# Fitting an antibody to a greasy patch with a charged rim

A binding site that mixes oily and charged side chains poses an awkward problem. Covering the oily ones pushes water away, but any charge covered along with them needs a new partner. The site on this target, a bacterial DUF4242 domain-containing protein, was such a mixture, with isoleucine, leucine and phenylalanine lying among acidic residues and a lysine.

The target sequence: MPKYIIEREIPGAGSLSQQDLQAISQKSCSILNSMGPRIQWLESYVTDDKVYCVYIAPDEATIRAHAEQGDFPANCVSQVRSVIDPTTAE

The starting binder, an antibody Fv: VH: QVQLQQSGPRLVRPSQTLSLTCAISGDSVSKKFIFWSWIRQSPSRGLEWLGRTIWESSWRNKYAVSVESRITVNPDTSRNQFTLQLNSVTPEDTALYYCARSQRVKFRYGYFDYWGQGTLVTVSS VL: QSALTQPASVSGSPGQSITISCTGTSSDIEYLEGFHWYQQHPDKAPKVLLYENSKRPSGVSSRFSGSKSGNTASLTISGLQAEDQADYHCQSYDLTRNAVFGGGTKLTVL

The predicted pose of the binder on its target:
Amino acid sequence: MPKYIIEREIPGAGSLSQQDLQAISQKSCSILNSMGPRIQWLESYVTDDKVYCVYIAPDEATIRAHAEQGDFPANCVSQVRSVIDPTTAE
Amino acid sequence: QVQLQQSGPRLVRPSQTLSLTCAISGDSVSKKFIFWSWIRQSPSRGLEWLGRTIWESSWRNKYAVSVESRITVNPDTSRNQFTLQLNSVTPEDTALYYCARSQRVKFRYGYFDYWGQGTLVTVSS
Amino acid sequence: QSALTQPASVSGSPGQSITISCTGTSSDIEYLEGFHWYQQHPDKAPKVLLYENSKRPSGVSSRFSGSKSGNTASLTISGLQAEDQADYHCQSYDLTRNAVFGGGTKLTVL
């Protein structure tokens, strides 16, 4: 299944407490559980005012359905074409 | 200072469409992270949120389940306003209608910090 | 049925303290938002008194205070005054991020 990176504009995201991050994560997991196994959240990177989420999903429509159900911003949704790391140079 | 000025008819016949306008001064309807809502109040139901719009990368609308088949909230950037359209009204839609603003910060939707003056709409034949 | 339950009315005498409750269920109310409180005088729009359970906007008297315990938010008015006679509304968000209001509480100052 394809991998997606979702860019979300969330003012003040970098100042969220660990308790706030836990609650947001629980909300996302609850929605994902109701949507079934075809969508998987891998990880998210929280920056000052943006959150970058990495998902496995069949299509962008599924990514946007999750965003709509949780009312999370999905300002940009990009399909991952390849993944590289230092071992790619070997 | 943000001000919300409402306008629209005060009497609507059953089965017709109720249309109200909320003109915004001191802010922009297209300002990011601002929710523009319609809320109504009746003696029997109290305050009832009806729906809202917000600008993010596109206009995103959300409506209360009780009215979602009949309601539209439309922003108008050229006039700096937003409108309520409620179709197929019945006497149960008689209420005092408010427009209101709230601000999204982080994952919070916030409280309604500015309200219009209210428009009493009566649905009667 | 509102997801937020308030008493229909409360009363008190000048100088007393009164408390208005607002109870939701954890399965119906969005945790991150907390509870907001509005005061509404006759023929006026609601005005925010407290947000996020206990925070006061600029210009709101310190006689108004709030707390939350479990799924119950409380608004306390100390040193009750005649002008406190009004309707009081609690508000939060449900799990789908729709705004929800309590049924409202009419405060009578005797």

Binder residues are marked VH or VL for the heavy or light variable domain, and numbering runs sequentially along each chain instead of following an antibody scheme. Nothing was measured in a lab: every structure and every call on binding came from a computer prediction.

In the starting model, VH F107 in CDR-H3 lay against target I10, L16, I24 and F72. Around it, salt bridges joined VH K32 to target E9, VH R52 to target D71, and VL E30 to target K27. A script chose the swaps, making each mutant from the best design so far, called the template.

## Mutant 1

After VH K32N, VH F33W and VL L95E, the predicted affinity was lower. In the template's CDR-H1, VH K32 paired with target E9 while VH F33 rested on target E9 and P11. Asparagine lacks the charge for that pairing, and tryptophan needs more room. Either could have mattered, as could the new acid in CDR-L3, but the mutant could not be placed reliably.

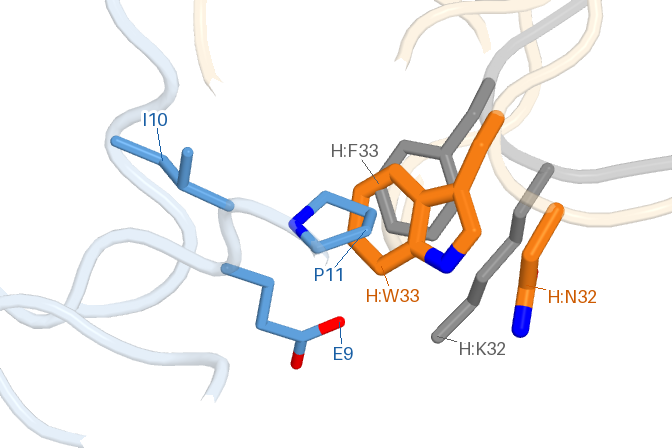
VH F33W and K32N near target E9, I10 and P11, with old side chains in gray, new ones in orange and target residues in blue. Here and below, any dashes link polar atoms that lie close in one sampled model; the text follows the consensus of the predictions, so the two can differ.

## Mutant 2

The swaps VH F33E, VH F107L and VL L95Y seemed to hurt predicted binding. No dependable pose emerged, leaving the old contacts as the only guide. Glutamate at VH 33 may have repelled target E9, and leucine at VH 107 may have covered the hydrophobic patch less fully than phenylalanine.

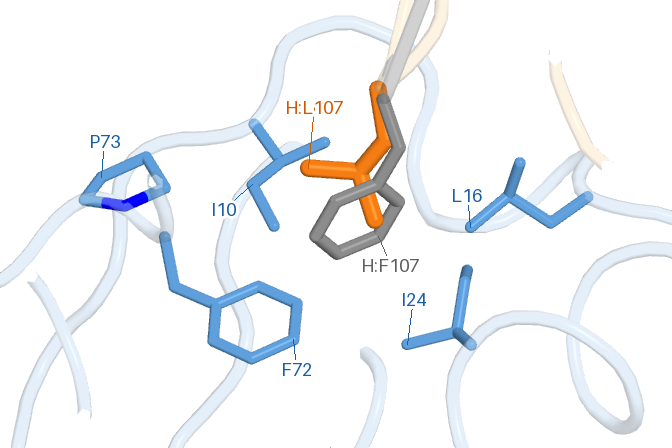
VH F107L among target I10, L16, I24, F72 and P73.

## Mutant 3

With VH R108Y, VL E33S and VL L95I, modelled binding improved. The swapped residues did little to explain why. VH 108 lost a glancing contact with target D20, VL 33 had no steady partner before or after, and VL 95 kept its backbone hydrogen bond to target K27.

The gains came elsewhere: VH E56 met target P73, VH R60 hydrogen-bonded to the backbone of target F72, and VH F107 reached target V51. This mutant became the template.

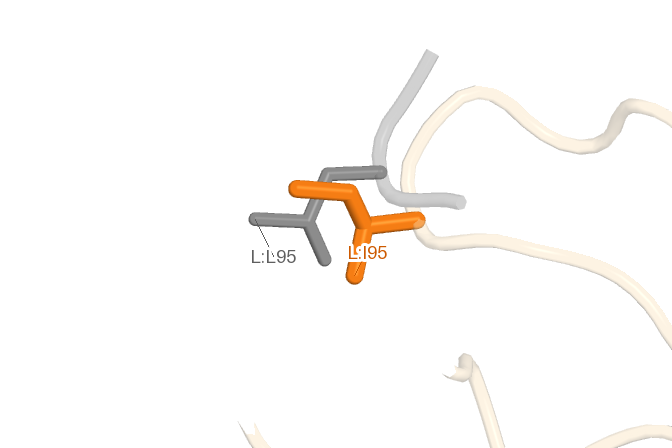
VL L95I, with no target residue close enough to draw.

## Mutant 4

For VH R52Y, VH R60F and VL I95E, the prediction was greatly weakened binding relative to the template. Both arginines sat in CDR-H2, where VH R52 formed a salt bridge with target D71 and VH R60 with target E68 and D71. Aromatic rings cannot balance those acids, a plausible cause of the drop, though the mutant's placement was too uncertain to confirm it.

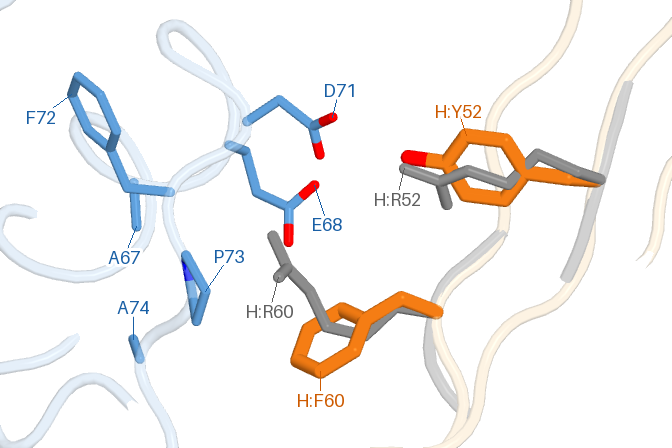
VH R60F and R52Y, laid onto the earlier design's pose, near target E68, D71 and F72.

## Mutant 5

Computed against the template, VH Y108R, VL T96W and VL N98P came out strongly positive for binding. In CDR-L3, VL T96 had made no lasting contact, whereas tryptophan lay against Q26 and K27 on a target helix. Its broad ring suits the carbon stems of such long polar side chains. VL I95 also gained contact with target I24, and VL R97 no longer sat against the like-charged target K27.

Neither VL P98 nor the restored VH R108 steadily touched the target, although proline may have stiffened its loop. The individual effects could not be separated, and all three swaps entered the template.

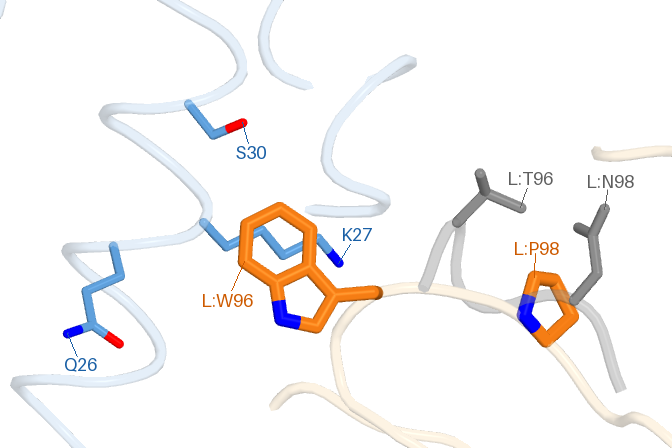
VL T96W and N98P near target Q26, K27 and S30, with the old binder laid onto the new pose.

## Mutant 6

The binder carrying VH R60S, VL I95L and VL W96T fell far short of the template in predicted binding. Serine at VH 60 lost the salt bridge to target E68 and the hydrogen bonds to the backbone of target A67 and F72. Threonine at VL 96 kept target K27 but lost Q26. VL L95 and VL Y31 picked up contacts along that helix, apparently too little to compensate.

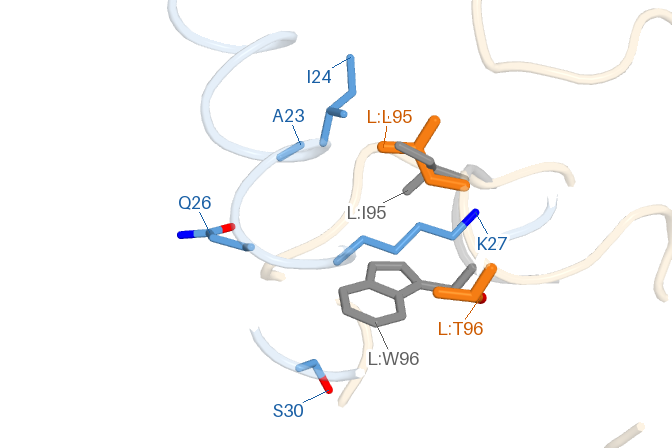
VL I95L and W96T beside target A23, I24, Q26, K27 and S30.

## Mutant 7

After VH K32Y, VH E56M and VL Y31T, the expected affinity was much lower. VH K32 had paired with target E9 and VH E56 had leaned on target P73, while VL Y31 had no stable contact in this template. Losing the lysine's charge was a reasonable suspect, but there was no trustworthy structure to check.

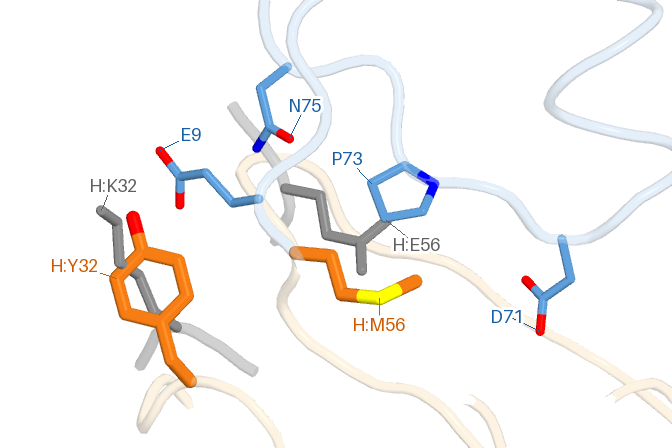
VH E56M and K32Y with target E9, D71, P73 and N75.

## Mutant 8

Together, VH R104I, VH K106I and VL W96Q seemed to hurt computed binding badly, and the pose was unresolved. In the template, VH R104 touched target P73, and VH K106 lay along target G12 and L16 while hydrogen-bonding to S15. Isoleucine has neither their reach nor their polar tips, and glutamine at VL 96 offers the helix less surface than tryptophan. Any of these could have contributed.

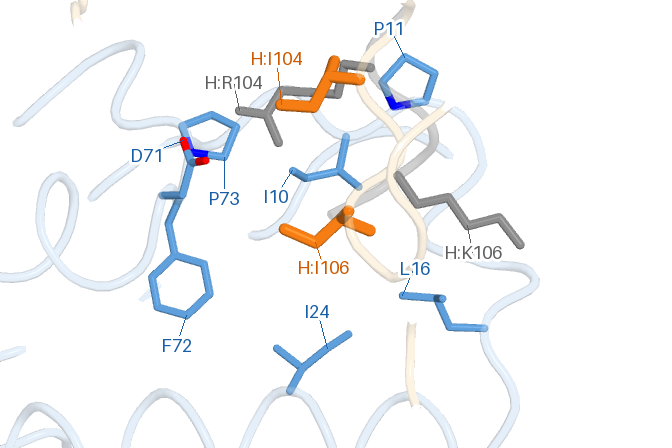
VH K106I and R104I, laid onto the earlier design's pose, near target P11, L16 and P73.

## Mutant 9

With VH R104Y alone, predicted binding worsened. The tyrosine kept the contact with target P73 and added I10, while VH V105 reached target P11 and VH R108 paired with target D20. However, VH K106 lost its hydrogen bond to target S15, and VH R60 traded target E68 for D71 and let go of the F72 backbone. The ring seemed to buy local packing at the expense of polar contacts elsewhere.

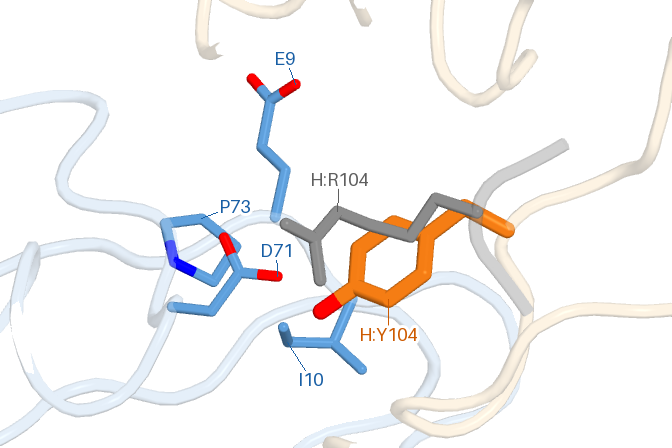
VH R104Y beside target E9, I10, D71 and P73.

## Mutant 10

For VH F107W, VH Y109R and VL L32K, the computed call was much weaker binding than the template's. Tryptophan may have been too large for the patch that VH F107 occupied. Arginine at VH 109 might in principle have paired with target D71, but it replaced a tyrosine already hydrogen-bonded there. VL L32 had no regular contact to lose, and the mutant gave no convincing pose to settle the cause.

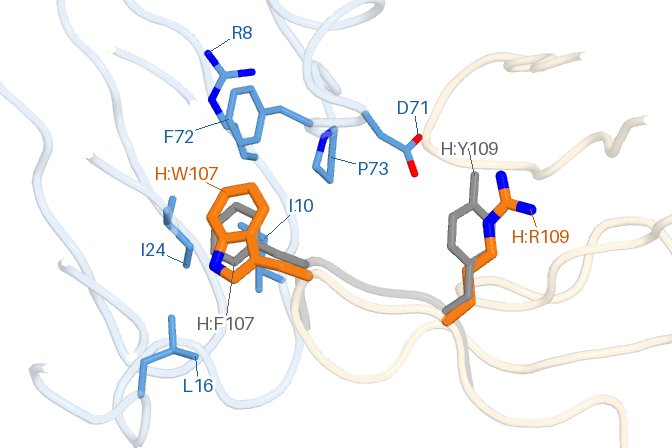
VH F107W and Y109R near target I10, L16, I24, D71 and F72.

## Mutant 11

Compared with the template, VH K106G, VH Y109D and VL W96T were negative for modelled binding. Glycine at VH 106 gave up target G12, S15 and L16 and only brushed I10 and P11. Aspartate at VH 109 lost the hydrogen bond to target D71, which it would be expected to repel, and VL T96 merely grazed target K27. VH R60 again moved from target E68 to D71 and released the F72 backbone.

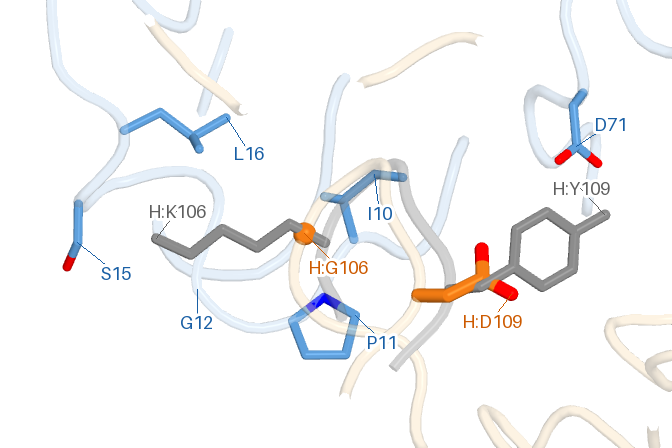
VH K106G and Y109D with target G12, S15, L16 and D71.

## Mutant 12

The binder carrying VL A99V outperformed the template in predicted binding. Neither alanine nor valine at this CDR-L3 position made steady contact with the target, but VH R108 gained a salt bridge to target D20. The larger side chain may have adjusted how the loops sat together, although the contacts did not show how. The swap was carried into the template.

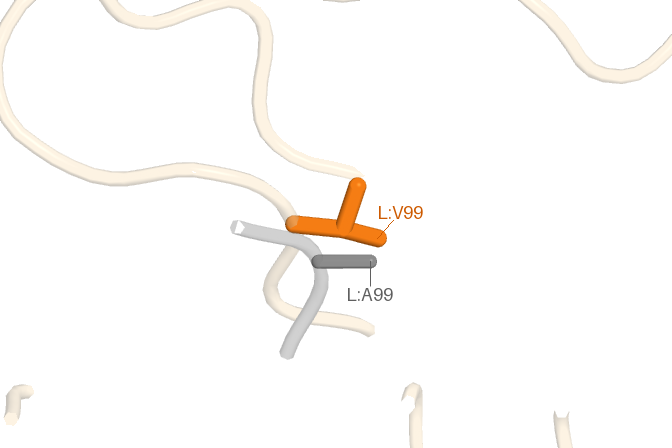
VL A99V, with no target residue near enough to appear.

## Mutant 13

After VH F33Y, VH S57N and VH F107R, the computed affinity was far lower, and no clear binding mode remained. The likeliest problem was at VH 107, where a charged arginine would have faced the oily target residues I10, L16, I24 and F72. The other swaps could also have disturbed the hydrogen bond from VH S57 to target N75 or the packing of VH F33.

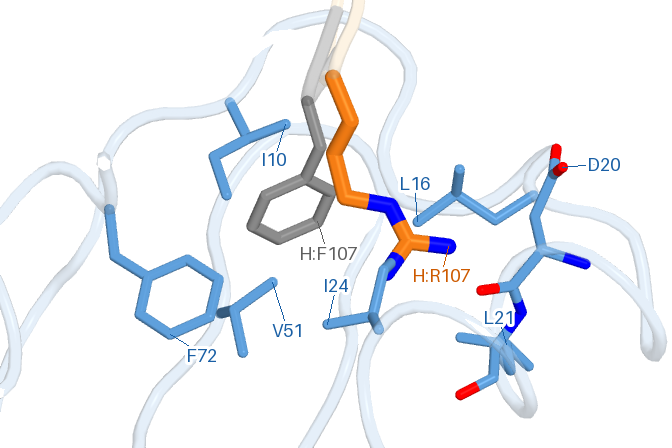
VH F107R, laid onto the earlier design's pose, among target I10, L16, I24 and F72.

## Mutant 14

In the prediction, VH F33Y, VH R60H and VL P98T seemed to hurt binding severely. VH Y33 stayed on target P11 and hydrogen-bonded to E9. The shorter, mostly neutral histidine at VH 60 kept none of arginine's links to target A67, E68 and F72, and VL 98 lost a faint touch on target D71.

The whole pose shifted as well. VH E56 and S57 lost their packing against target P73 and N75, which new contacts from VH R104 and VL L32 apparently did not offset.

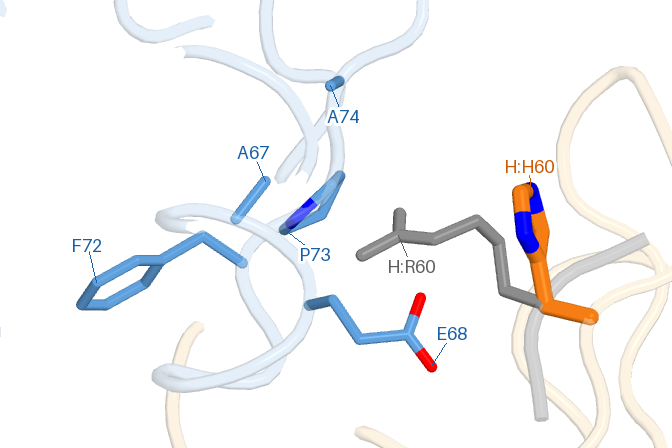
VH R60H near target A67, E68, F72, P73 and A74.

## Mutant 15

With VH K32Y, VH F33D and VL W96T, expected binding worsened sharply. The mutant could not be positioned with any certainty, but the old contacts suggested two problems. Target E9 would have lost a positive partner and gained a negative neighbour, and threonine was probably too small to replace the ring spanning target Q26, K27 and S30.

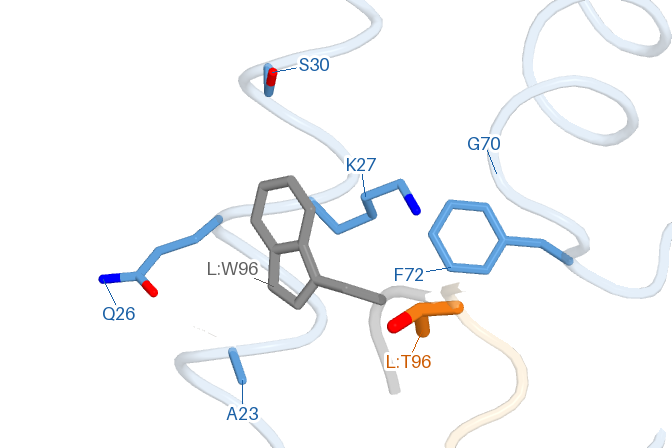
VL W96T beside target A23, Q26, K27 and S30.

## Mutant 16

For VH E56H, VH R108H and VH Y109F, binding was predicted to be far weaker than the template's. Histidine at VH 108 was unlikely to sustain the salt bridge to target D20, and phenylalanine at VH 109 lacked a hydroxyl to offer target D71. VH E56 had rested on target P73. With the mutant's geometry in doubt, these remained only possible causes.

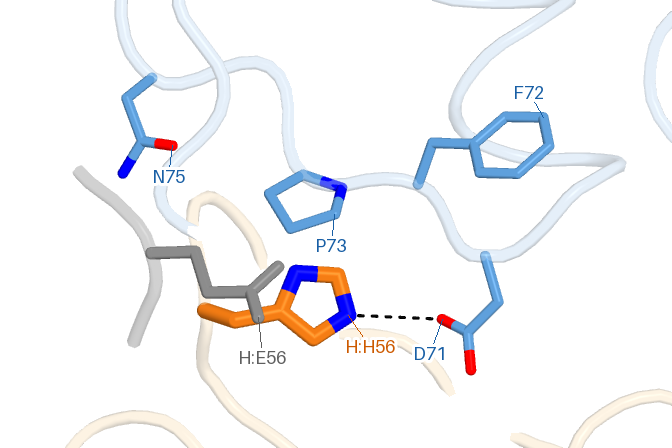
VH E56H near target D71, F72, P73 and N75.

## Mutant 17

Computed against the template, VH K32Y, VH R60W and VH R108Y were strongly negative for binding. Each swap replaced a positive charge with a ring. VH Y32 only skimmed target E9 and N75, VH W60 lay on target E68 and A74 without arginine's backbone hydrogen bonds, and VH Y108 hydrogen-bonded to target D20. All three positions lost their salt bridges, suggesting that contact alone was a poor substitute for charge.

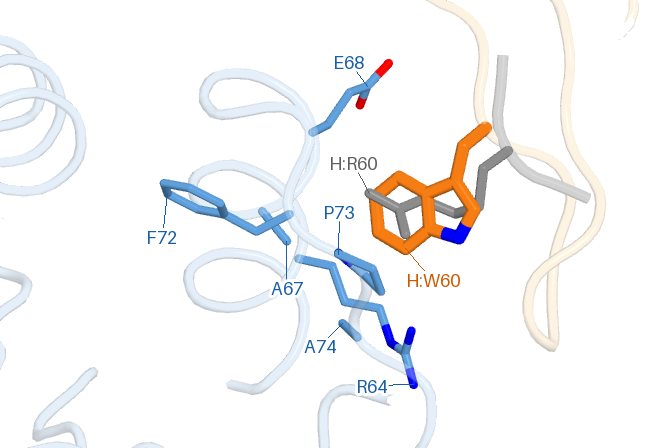
VH R60W with target A67, E68, F72 and A74.

## The final design

The best design was mutant 12: VH: QVQLQQSGPRLVRPSQTLSLTCAISGDSVSKKFIFWSWIRQSPSRGLEWLGRTIWESSWRNKYAVSVESRITVNPDTSRNQFTLQLNSVTPEDTALYYCARSQRVKFRYGYFDYWGQGTLVTVSS VL: QSALTQPASVSGSPGQSITISCTGTSSDIEYLSGFHWYQQHPDKAPKVLLYENSKRPSGVSSRFSGSKSGNTASLTISGLQAEDQADYHCQSYDIWRPVVFGGGTKLTVL

Its predicted binding was far better than the starting design's, and its interface was modelled with confidence. It carried VL E33S, L95I, T96W, N98P and A99V. VH ended as it began, because R108Y was later reversed.

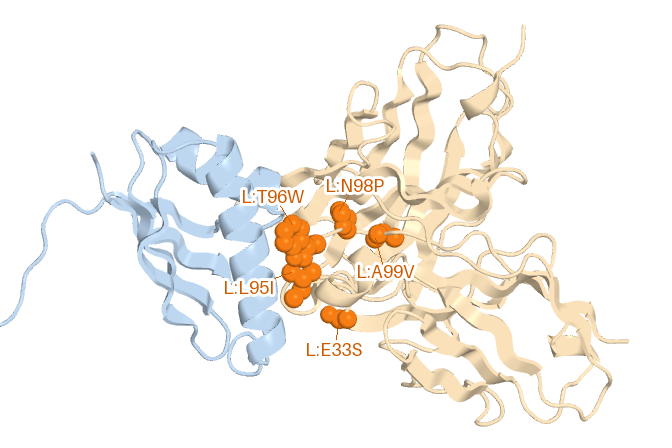
The whole final complex, with the target in pale blue, the binder in pale orange and side chains that differ from the start as orange spheres.

## What this target wanted from a binder

The predictions favored phenylalanine at VH 107, over target I10, L16, I24 and F72. Along the neighbouring helix, they favored isoleucine at VL 95 and a broad tryptophan ring at VL 96, across target Q26, K27 and S30. Valine at VL 99 helped, apparently indirectly.

Around that core, they favored long, positive side chains facing the acids: VH K32 for target E9, VH R52 for D71, VH R60 for E68 and the nearby backbone, and VH R108 for D20, though that last pairing came and went. VH F33 supplied a ring against target P11, while VH S57, K106 and Y109 supplied hydrogen bonds to target N75, S15 and D71, respectively. At VH 104, beside target P73, arginine was preferred to tyrosine.

Only VH R104Y and VL A99V were tested alone, so the other preferences were inferred from grouped swaps and their contacts. With that caution, the predictions argued against placing acids beside target E9 or D71, charging or resizing VH 107, shrinking VL 96, and trading the rim's salt bridges for aromatic bulk.